A methionine on a helix lies at the heart of this site, surrounded by side chains from all three of a nanobody's binding loops. It belongs to the target, a bacterial DUF2019 domain-containing protein.

Target sequence: MKRESVKQTSVPELAATYAEAAALHGQASVEGAHRVANAQYKKLMAAWRALRNRGEDGRAALTELLQASNPHVRLWAASHVLEFAPLLAEAELERLAHGPPSVVRLDAEMTLREWRAGNLKFTED

Starting nanobody: QLQLVESGGGLVQAGGSMRLSCAASRNIPHFSMGWHRQAPGKQRELVAKIYRESTAYADSVKGRFTISRDNTKNTVYLQMNSLKVEDTAVYYCAAFFPLWIGYYWGQGTQVTVSS

A model of the two together, with the target as the first chain:
Amino acid sequence: MKRESVKQTSVPELAATYAEAAALHGQASVEGAHRVANAQYKKLMAAWRALRNRGEDGRAALTELLQASNPHVRLWAASHVLEFAPLLAEAELERLAHGPPSVVRLDAEMTLREWRAGNLKFTED
Amino acid sequence: QLQLVESGGGLVQAGGSMRLSCAASRNIPHFSMGWHRQAPGKQRELVAKIYRESTAYADSVKGRFTISRDNTKNTVYLQMNSLKVEDTAVYYCAAFFPLWIGYYWGQGTQVTVSS
């Protein structure tokens, strides 16, 4: 096994990091644990940027996360899928926005509406 | 720069009511707004959040607290009814742009519920 291959994080590892950070960010946000939420946001965005840099493999991994069991993971994944597969992402945001009353429902509605209004940009951190 | 200024806190008897206000320094219709609180020795926790007609509440305050927003006054309100001693905390106003891209906090206002 080459040491260099261990140094570069694989797409499955990046997707796992993304999903964990999105879930912990979501839980921390619901609880109002603002320092934890900020820390998880930074990890989430780093994992997202890394996946984005992996081209189609990264896009496929993000798209697969639209099927995650955790709604916070689906919310973040849909948000980041908007830039390359808006029909799939909007469909998931619509499902989340019509779920039971929750922070996820509110955030999905906000994300979808502001995306359609042209207010969201995802190209820089 | 966006500033958030809370008002309306103070001392209230258990079972009483109080209304908090948070004025934003400019019109921010694209932000969600909300209230968080921090009790002595505890972590800050979400109380309520609003975006347009959509609201979300912590389980501990559902049915007792109501968040509302008046965009013509750039103000969000928290109506607190049936107050309990455990509602004692510093209450912070917050505003969030979608996807955590931007967020702002007020200075906090103390709410003390006496038995």

Every structure and outcome here is a computational prediction, not a laboratory measurement. Numbering runs sequentially along each chain, without an antibody scheme, making that methionine target Met110. Each candidate carries mutations in the template, the best nanobody so far.

What does Pro98→Gly/Leu99→Val do to CDR3, where the proline rests on target Met110, Glu114 and Leu120, and the leucine on target Trp76, Ser79 and Phe122?

The candidate is predicted to bind far more weakly and cannot be placed reliably on the target. Glycine may loosen the loop while valine shortens its hydrophobic reach, but the effects cannot be separated.

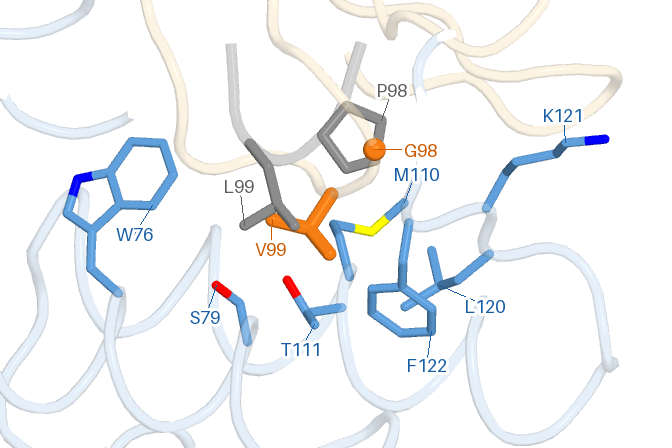
Pro98→Gly/Leu99→Val, with old side chains gray, new ones orange, and target residues including Trp76, Met110 and Phe122 blue. Throughout, dashed lines are the polar contacts of just the one model drawn; the text follows the consensus of the predictions, so the two can differ.

How does Ala56→Leu/Phe97→Arg fare? The CDR2 alanine touches target Val103, while the CDR3 phenylalanine only grazes target Asn119 and Leu120.

Predicted to bind far more tightly, this candidate becomes the template. Leu56 spreads across target Pro101, Ser102 and Val103, and binder Arg52 and Glu53 gain salt bridges to target Glu114 and Arg113, respectively. Arg97 sits near the like-charged target Lys121. Fuller hydrophobic packing is a plausible cause, though neither mutation is tested alone.

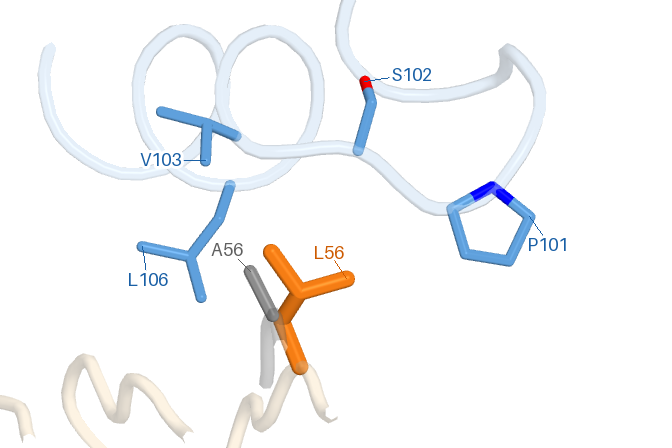
Ala56→Leu beside target Pro101, Ser102 and Val103.

What about Tyr103→Phe? This CDR3 tyrosine lies against target Ser29, His34 and Ala37, with a backbone hydrogen bond to target Asn38.

Predicted binding is about the same, so the template stays. Phe103 keeps no steady target contact, while binder His30 gains a hydrogen bond to target Asn119, which may compensate.

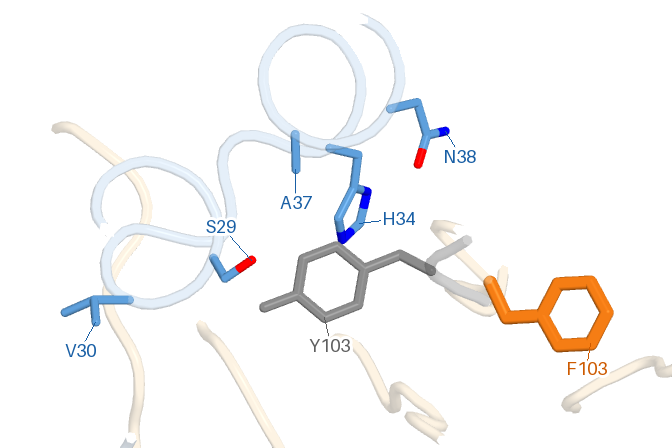
Tyr103→Phe near target Ser29, His34 and Asn38.

Binder Pro98 now contacts target Met110 and Glu114. What follows from Pro98→Phe?

The nanobody is predicted to bind more weakly. The ring reaches target Met110, Thr111 and Leu120, but binder Arg52 loses its salt bridge and binder Leu99 leaves target Leu120. Proline's restrained backbone may position the loop in a way that extra bulk cannot.

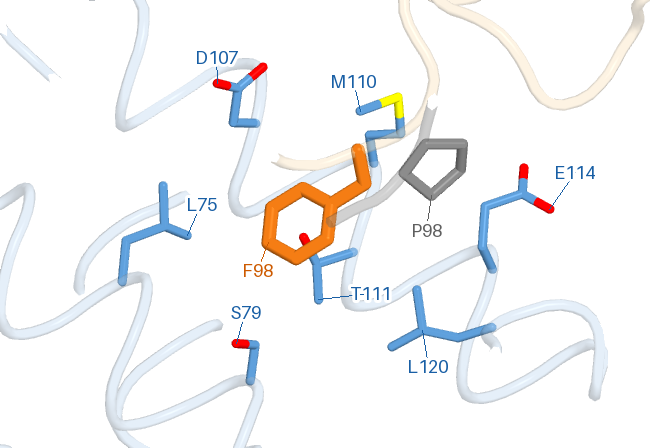
Pro98→Phe among target Met110, Thr111 and Leu120.

What happens with Leu99→Gly, given that the leucine nestles against target Trp76, Leu120 and Phe122?

This candidate is expected to bind far more weakly. It sits differently on the target, and Gly99 merely brushes target Leu120. The leucine probably anchors CDR3 in this hydrophobic patch.

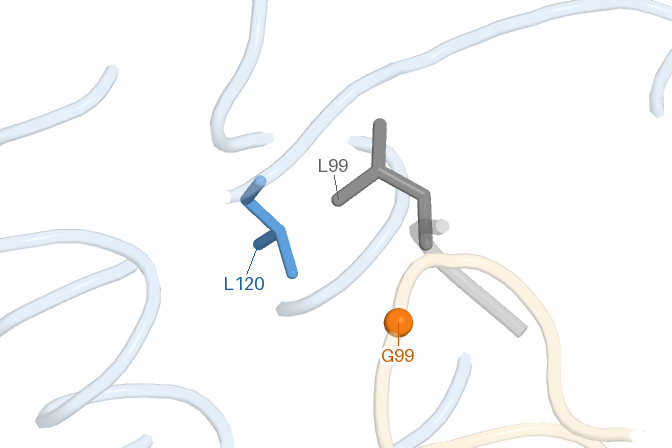
Leu99→Gly near target Leu120, with the old binder laid onto the new pose.

How does Leu99→Thr/Gly102→Asp compare, replacing that same leucine and a CDR3 glycine that skims target Asn38?

The pair is predicted to bind more weakly than the template. Thr99 makes only glancing contact with target Trp76, Leu120 and Lys121, and Asp102 finds no lasting partner. A small polar residue probably suits the patch poorly, although the aspartate may contribute.

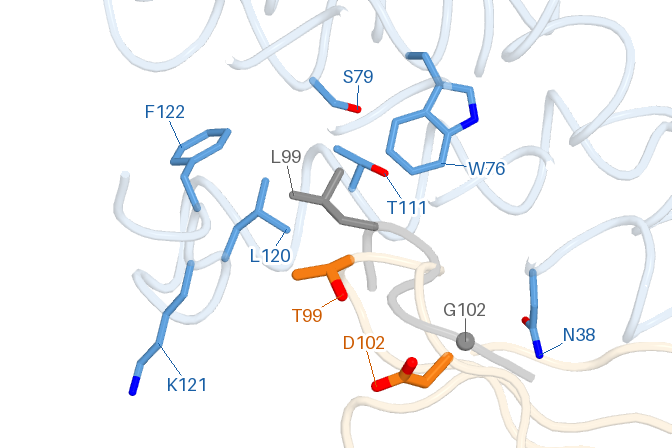
Leu99→Thr/Gly102→Asp with target Asn38, Trp76 and Leu120.

What does Tyr103→Ala do where the tyrosine meets target Ser29, His34, Ala37 and Asn38?

Predicted binding weakens. Ala103 has no stable target contact, but neither does the tolerated phenylalanine, so direct contacts do not explain the difference. An aromatic ring here may support the shape of CDR3.

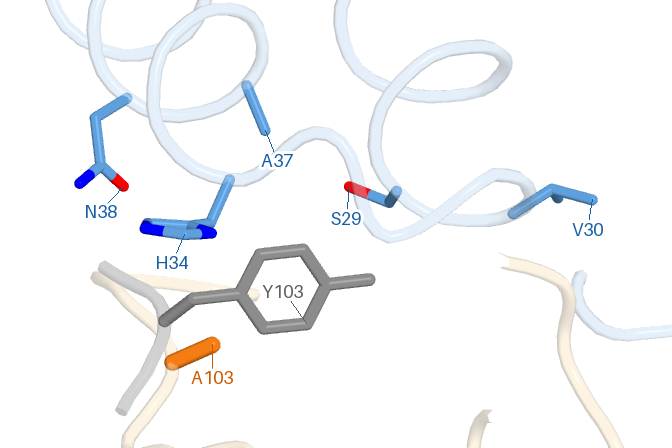
Tyr103→Ala beside target Ser29, His34 and Ala37.

Binder Arg97 lies near target Lys121, and binder Leu99 against target Trp76, Leu120 and Phe122. Where does Arg97→Trp/Leu99→Ile lead?

It gives a candidate predicted to bind more weakly. Trp97 covers target Met110, Glu114 and Leu120, while Ile99 meets target Trp48, Ser79, Leu120 and Phe122 and makes a backbone hydrogen bond to target His80. These ample contacts do not explain the decline, though isoleucine does give up target Trp76.

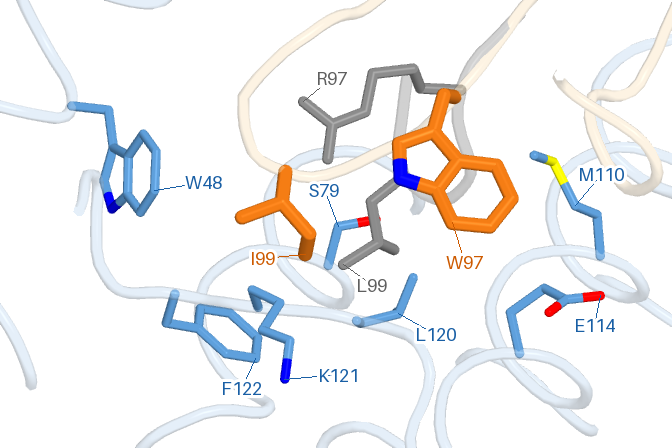
Arg97→Trp/Leu99→Ile near target Trp48, Met110 and Phe122, with the old binder laid onto the new pose.

What is the effect of Tyr51→Gly? This CDR2 tyrosine contacts target Leu106, Glu109, Met110, Arg113 and Glu114, hydrogen bonding to the last.

The candidate is predicted to bind far more weakly, and no reliable arrangement of the complex emerges. Glycine offers neither a broad ring to lie along the helix nor a hydroxyl, so a central anchor is probably gone.

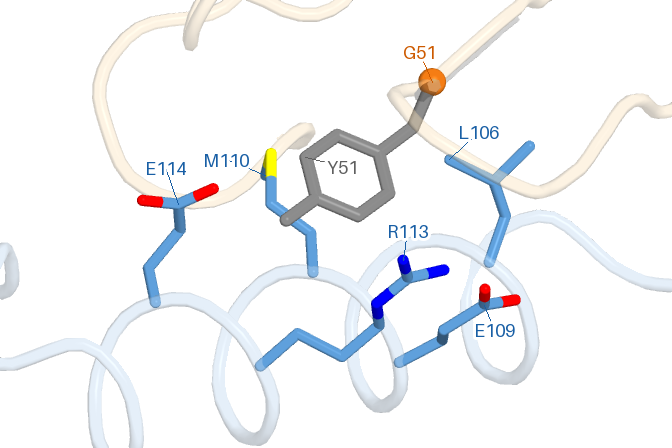
Tyr51→Gly laid onto the template's pose, with target Leu106, Met110 and Glu114.

Binder Leu56 covers target Pro101, Ser102 and Val103. How does that patch respond to Leu56→Phe?

Modelled binding is weaker. Phe56 keeps target Ser102 and Val103 but loses target Pro101, suggesting that a branched side chain follows this surface better than a flat ring.

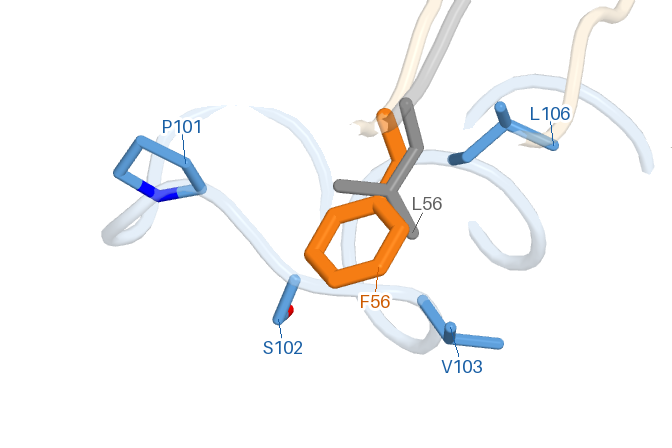
Leu56→Phe beside target Pro101, Ser102 and Val103.

What comes of Arg52→Asp/Arg97→Tyr? In CDR2, Arg52 pairs with target Glu114 but lies near the positive target Arg113, while binder Arg97 neighbors target Lys121.

This nanobody is predicted to bind more weakly. Asp52 forms a salt bridge with target Arg113 instead, and Tyr97 settles on target Met110, Glu114 and Leu120. Both look reasonable, leaving the result unexplained. Both candidates that restore an aromatic residue at 97 decline, but each carries another mutation.

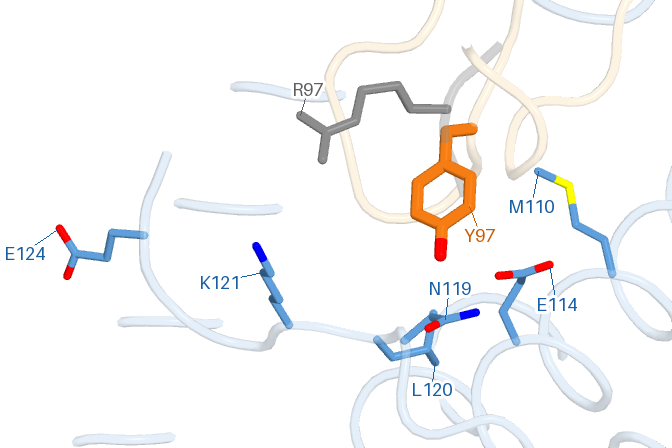
Arg97→Tyr near target Met110, Glu114 and Leu120.

In CDR1, Phe31 makes only slight contact with target Met110. What does Phe31→Val change?

The valine candidate is expected to bind far more weakly. Val31 has no steady target partner, and binder Leu99 and Ile101 lose target Leu120 and Glu124, respectively. The phenylalanine may brace CDR3 from within the nanobody.

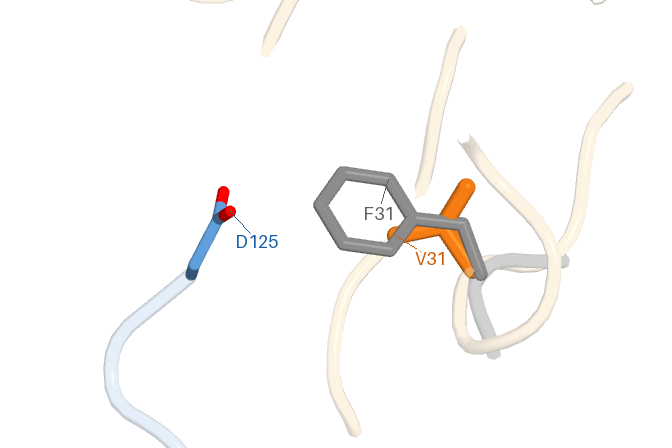
Phe31→Val with target Asp125, the old binder laid onto the new pose.

How does Tyr51→Thr do in the tyrosine's seat along the target helix, from Leu106 to Glu114?

Binding is predicted to be far weaker, with no dependable placement. Threonine retains a hydroxyl but presumably lacks the ring's reach and packing surface.

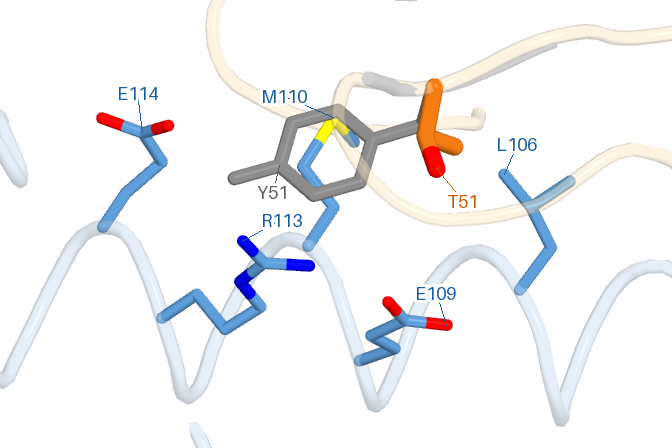
Tyr51→Thr laid onto the template's pose, with target Met110, Arg113 and Glu114.

And Tyr51→Asn/Thr55→Ile, which changes that same tyrosine along with a CDR2 threonine that grazes target Leu106?

The pair is predicted to bind far more weakly, and its position is uncertain. Isoleucine's share is unknown, but the other mutations at 51 suggest that losing the tyrosine is enough.

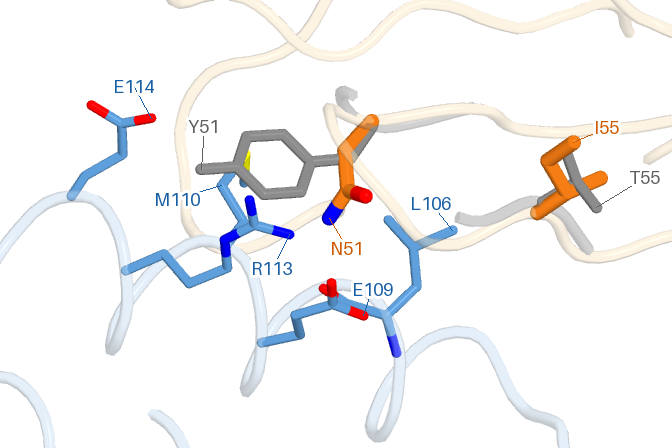
Tyr51→Asn/Thr55→Ile laid onto the template's pose, with target Leu106, Met110 and Glu114.

Binder Arg52 bridges to target Glu114, and Ile101 in CDR3 leans on target Glu124. What results from Arg52→Ser/Ile101→Ser?

Predicted binding is essentially unchanged, and the template stays. Ser52 hydrogen bonds to target Arg113, and Ser101 makes a backbone hydrogen bond with target Tyr41. The mutations could each be neutral, or they could cancel.

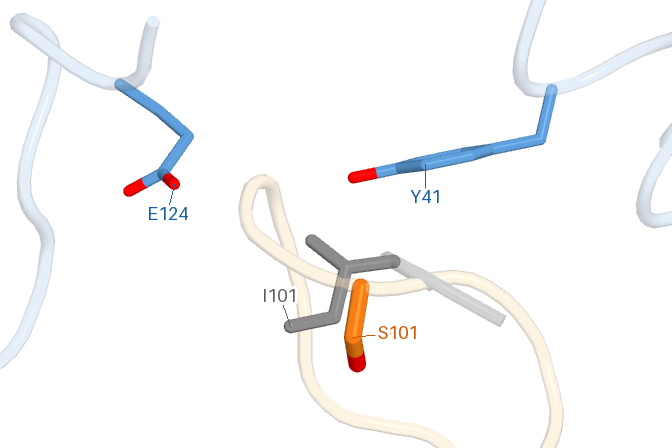
Ile101→Ser with target Tyr41 and Glu124.

What does Pro98→Asp/Tyr103→Thr do, replacing the proline on target Met110 and Glu114 and the tyrosine beside target His34 and Ala37?

The prediction is far weaker binding, without a trustworthy pose. Aspartate would bring negative charge near target Glu114, and both mutations may remove support from CDR3, so neither can be singled out.

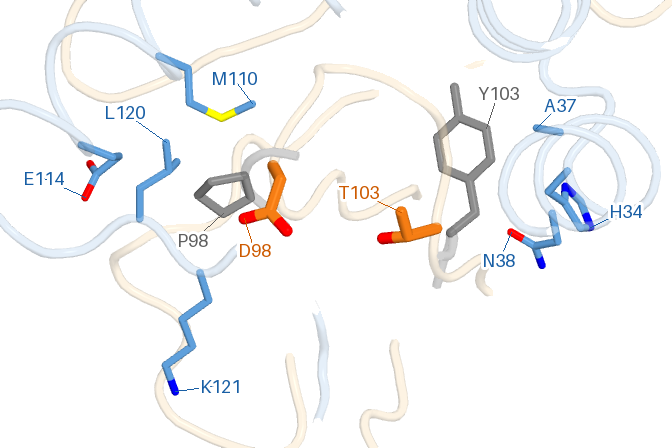
Pro98→Asp/Tyr103→Thr laid onto the template's pose, with target His34, Met110 and Glu114.

How does Ile101→Ser fare alone, replacing the isoleucine against target Glu124?

It is predicted to bind more tightly and becomes the template. Ser101 again makes its backbone hydrogen bond with target Tyr41, binder Leu99 gains target His80, and binder Tyr103 hydrogen bonds to target Ser29, although binder Trp105 loses its hydrogen bond to target His34. A small polar residue may let CDR3 settle better. The comparison also suggests that Arg52→Ser offsets this gain when the two are combined.

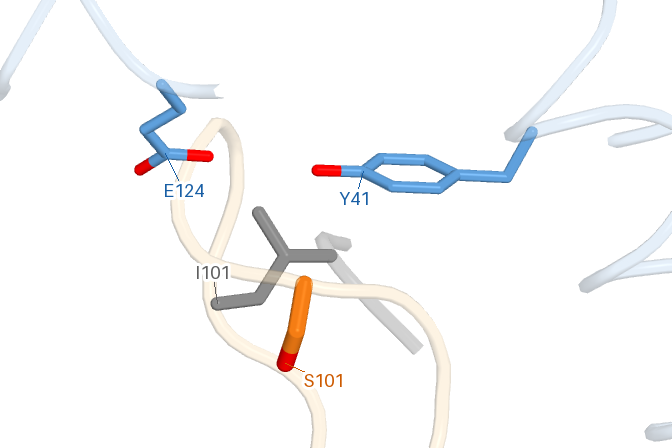
Ile101→Ser beside target Tyr41 and Glu124.

The best design overall carries Ala56→Leu/Phe97→Arg/Ile101→Ser and is predicted to bind far more tightly than the starting nanobody, with a confidently modelled interface.

Final nanobody: QLQLVESGGGLVQAGGSMRLSCAASRNIPHFSMGWHRQAPGKQRELVAKIYRESTLYADSVKGRFTISRDNTKNTVYLQMNSLKVEDTAVYYCAAFRPLWSGYYWGQGTQVTVSS

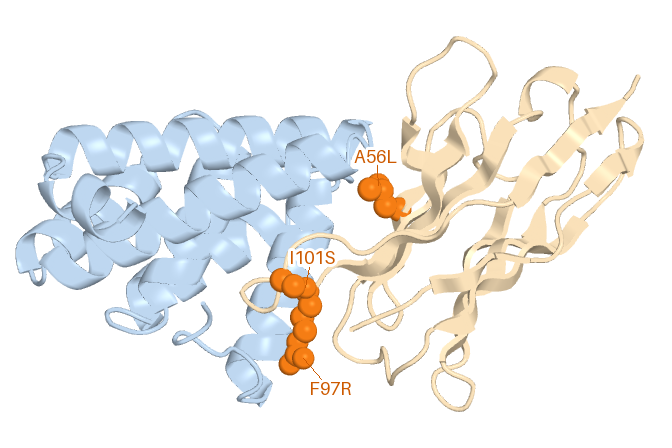
The whole final complex, with the target pale blue, the binder pale orange, and side chains that differ from the start as orange spheres.

Against this target, the predictions favor two anchors on the binder: Tyr51 along the helix bearing target Met110, and Leu99 against target Leu120 and Phe122. Around them, they favor a branched hydrophobic leucine at 56, a small polar serine at 101 and, less directly, an arginine at 52 paired with target Glu114. Binder Arg97 is retained, though its own contribution is unknown.

They also favor keeping binder Phe31, Pro98 and an aromatic ring at 103, probably to hold the loops in shape. The changes to avoid are shrinking either anchor, removing those supports, or adding aromatic bulk at 56, 98 and perhaps 97, even where it brings new contacts.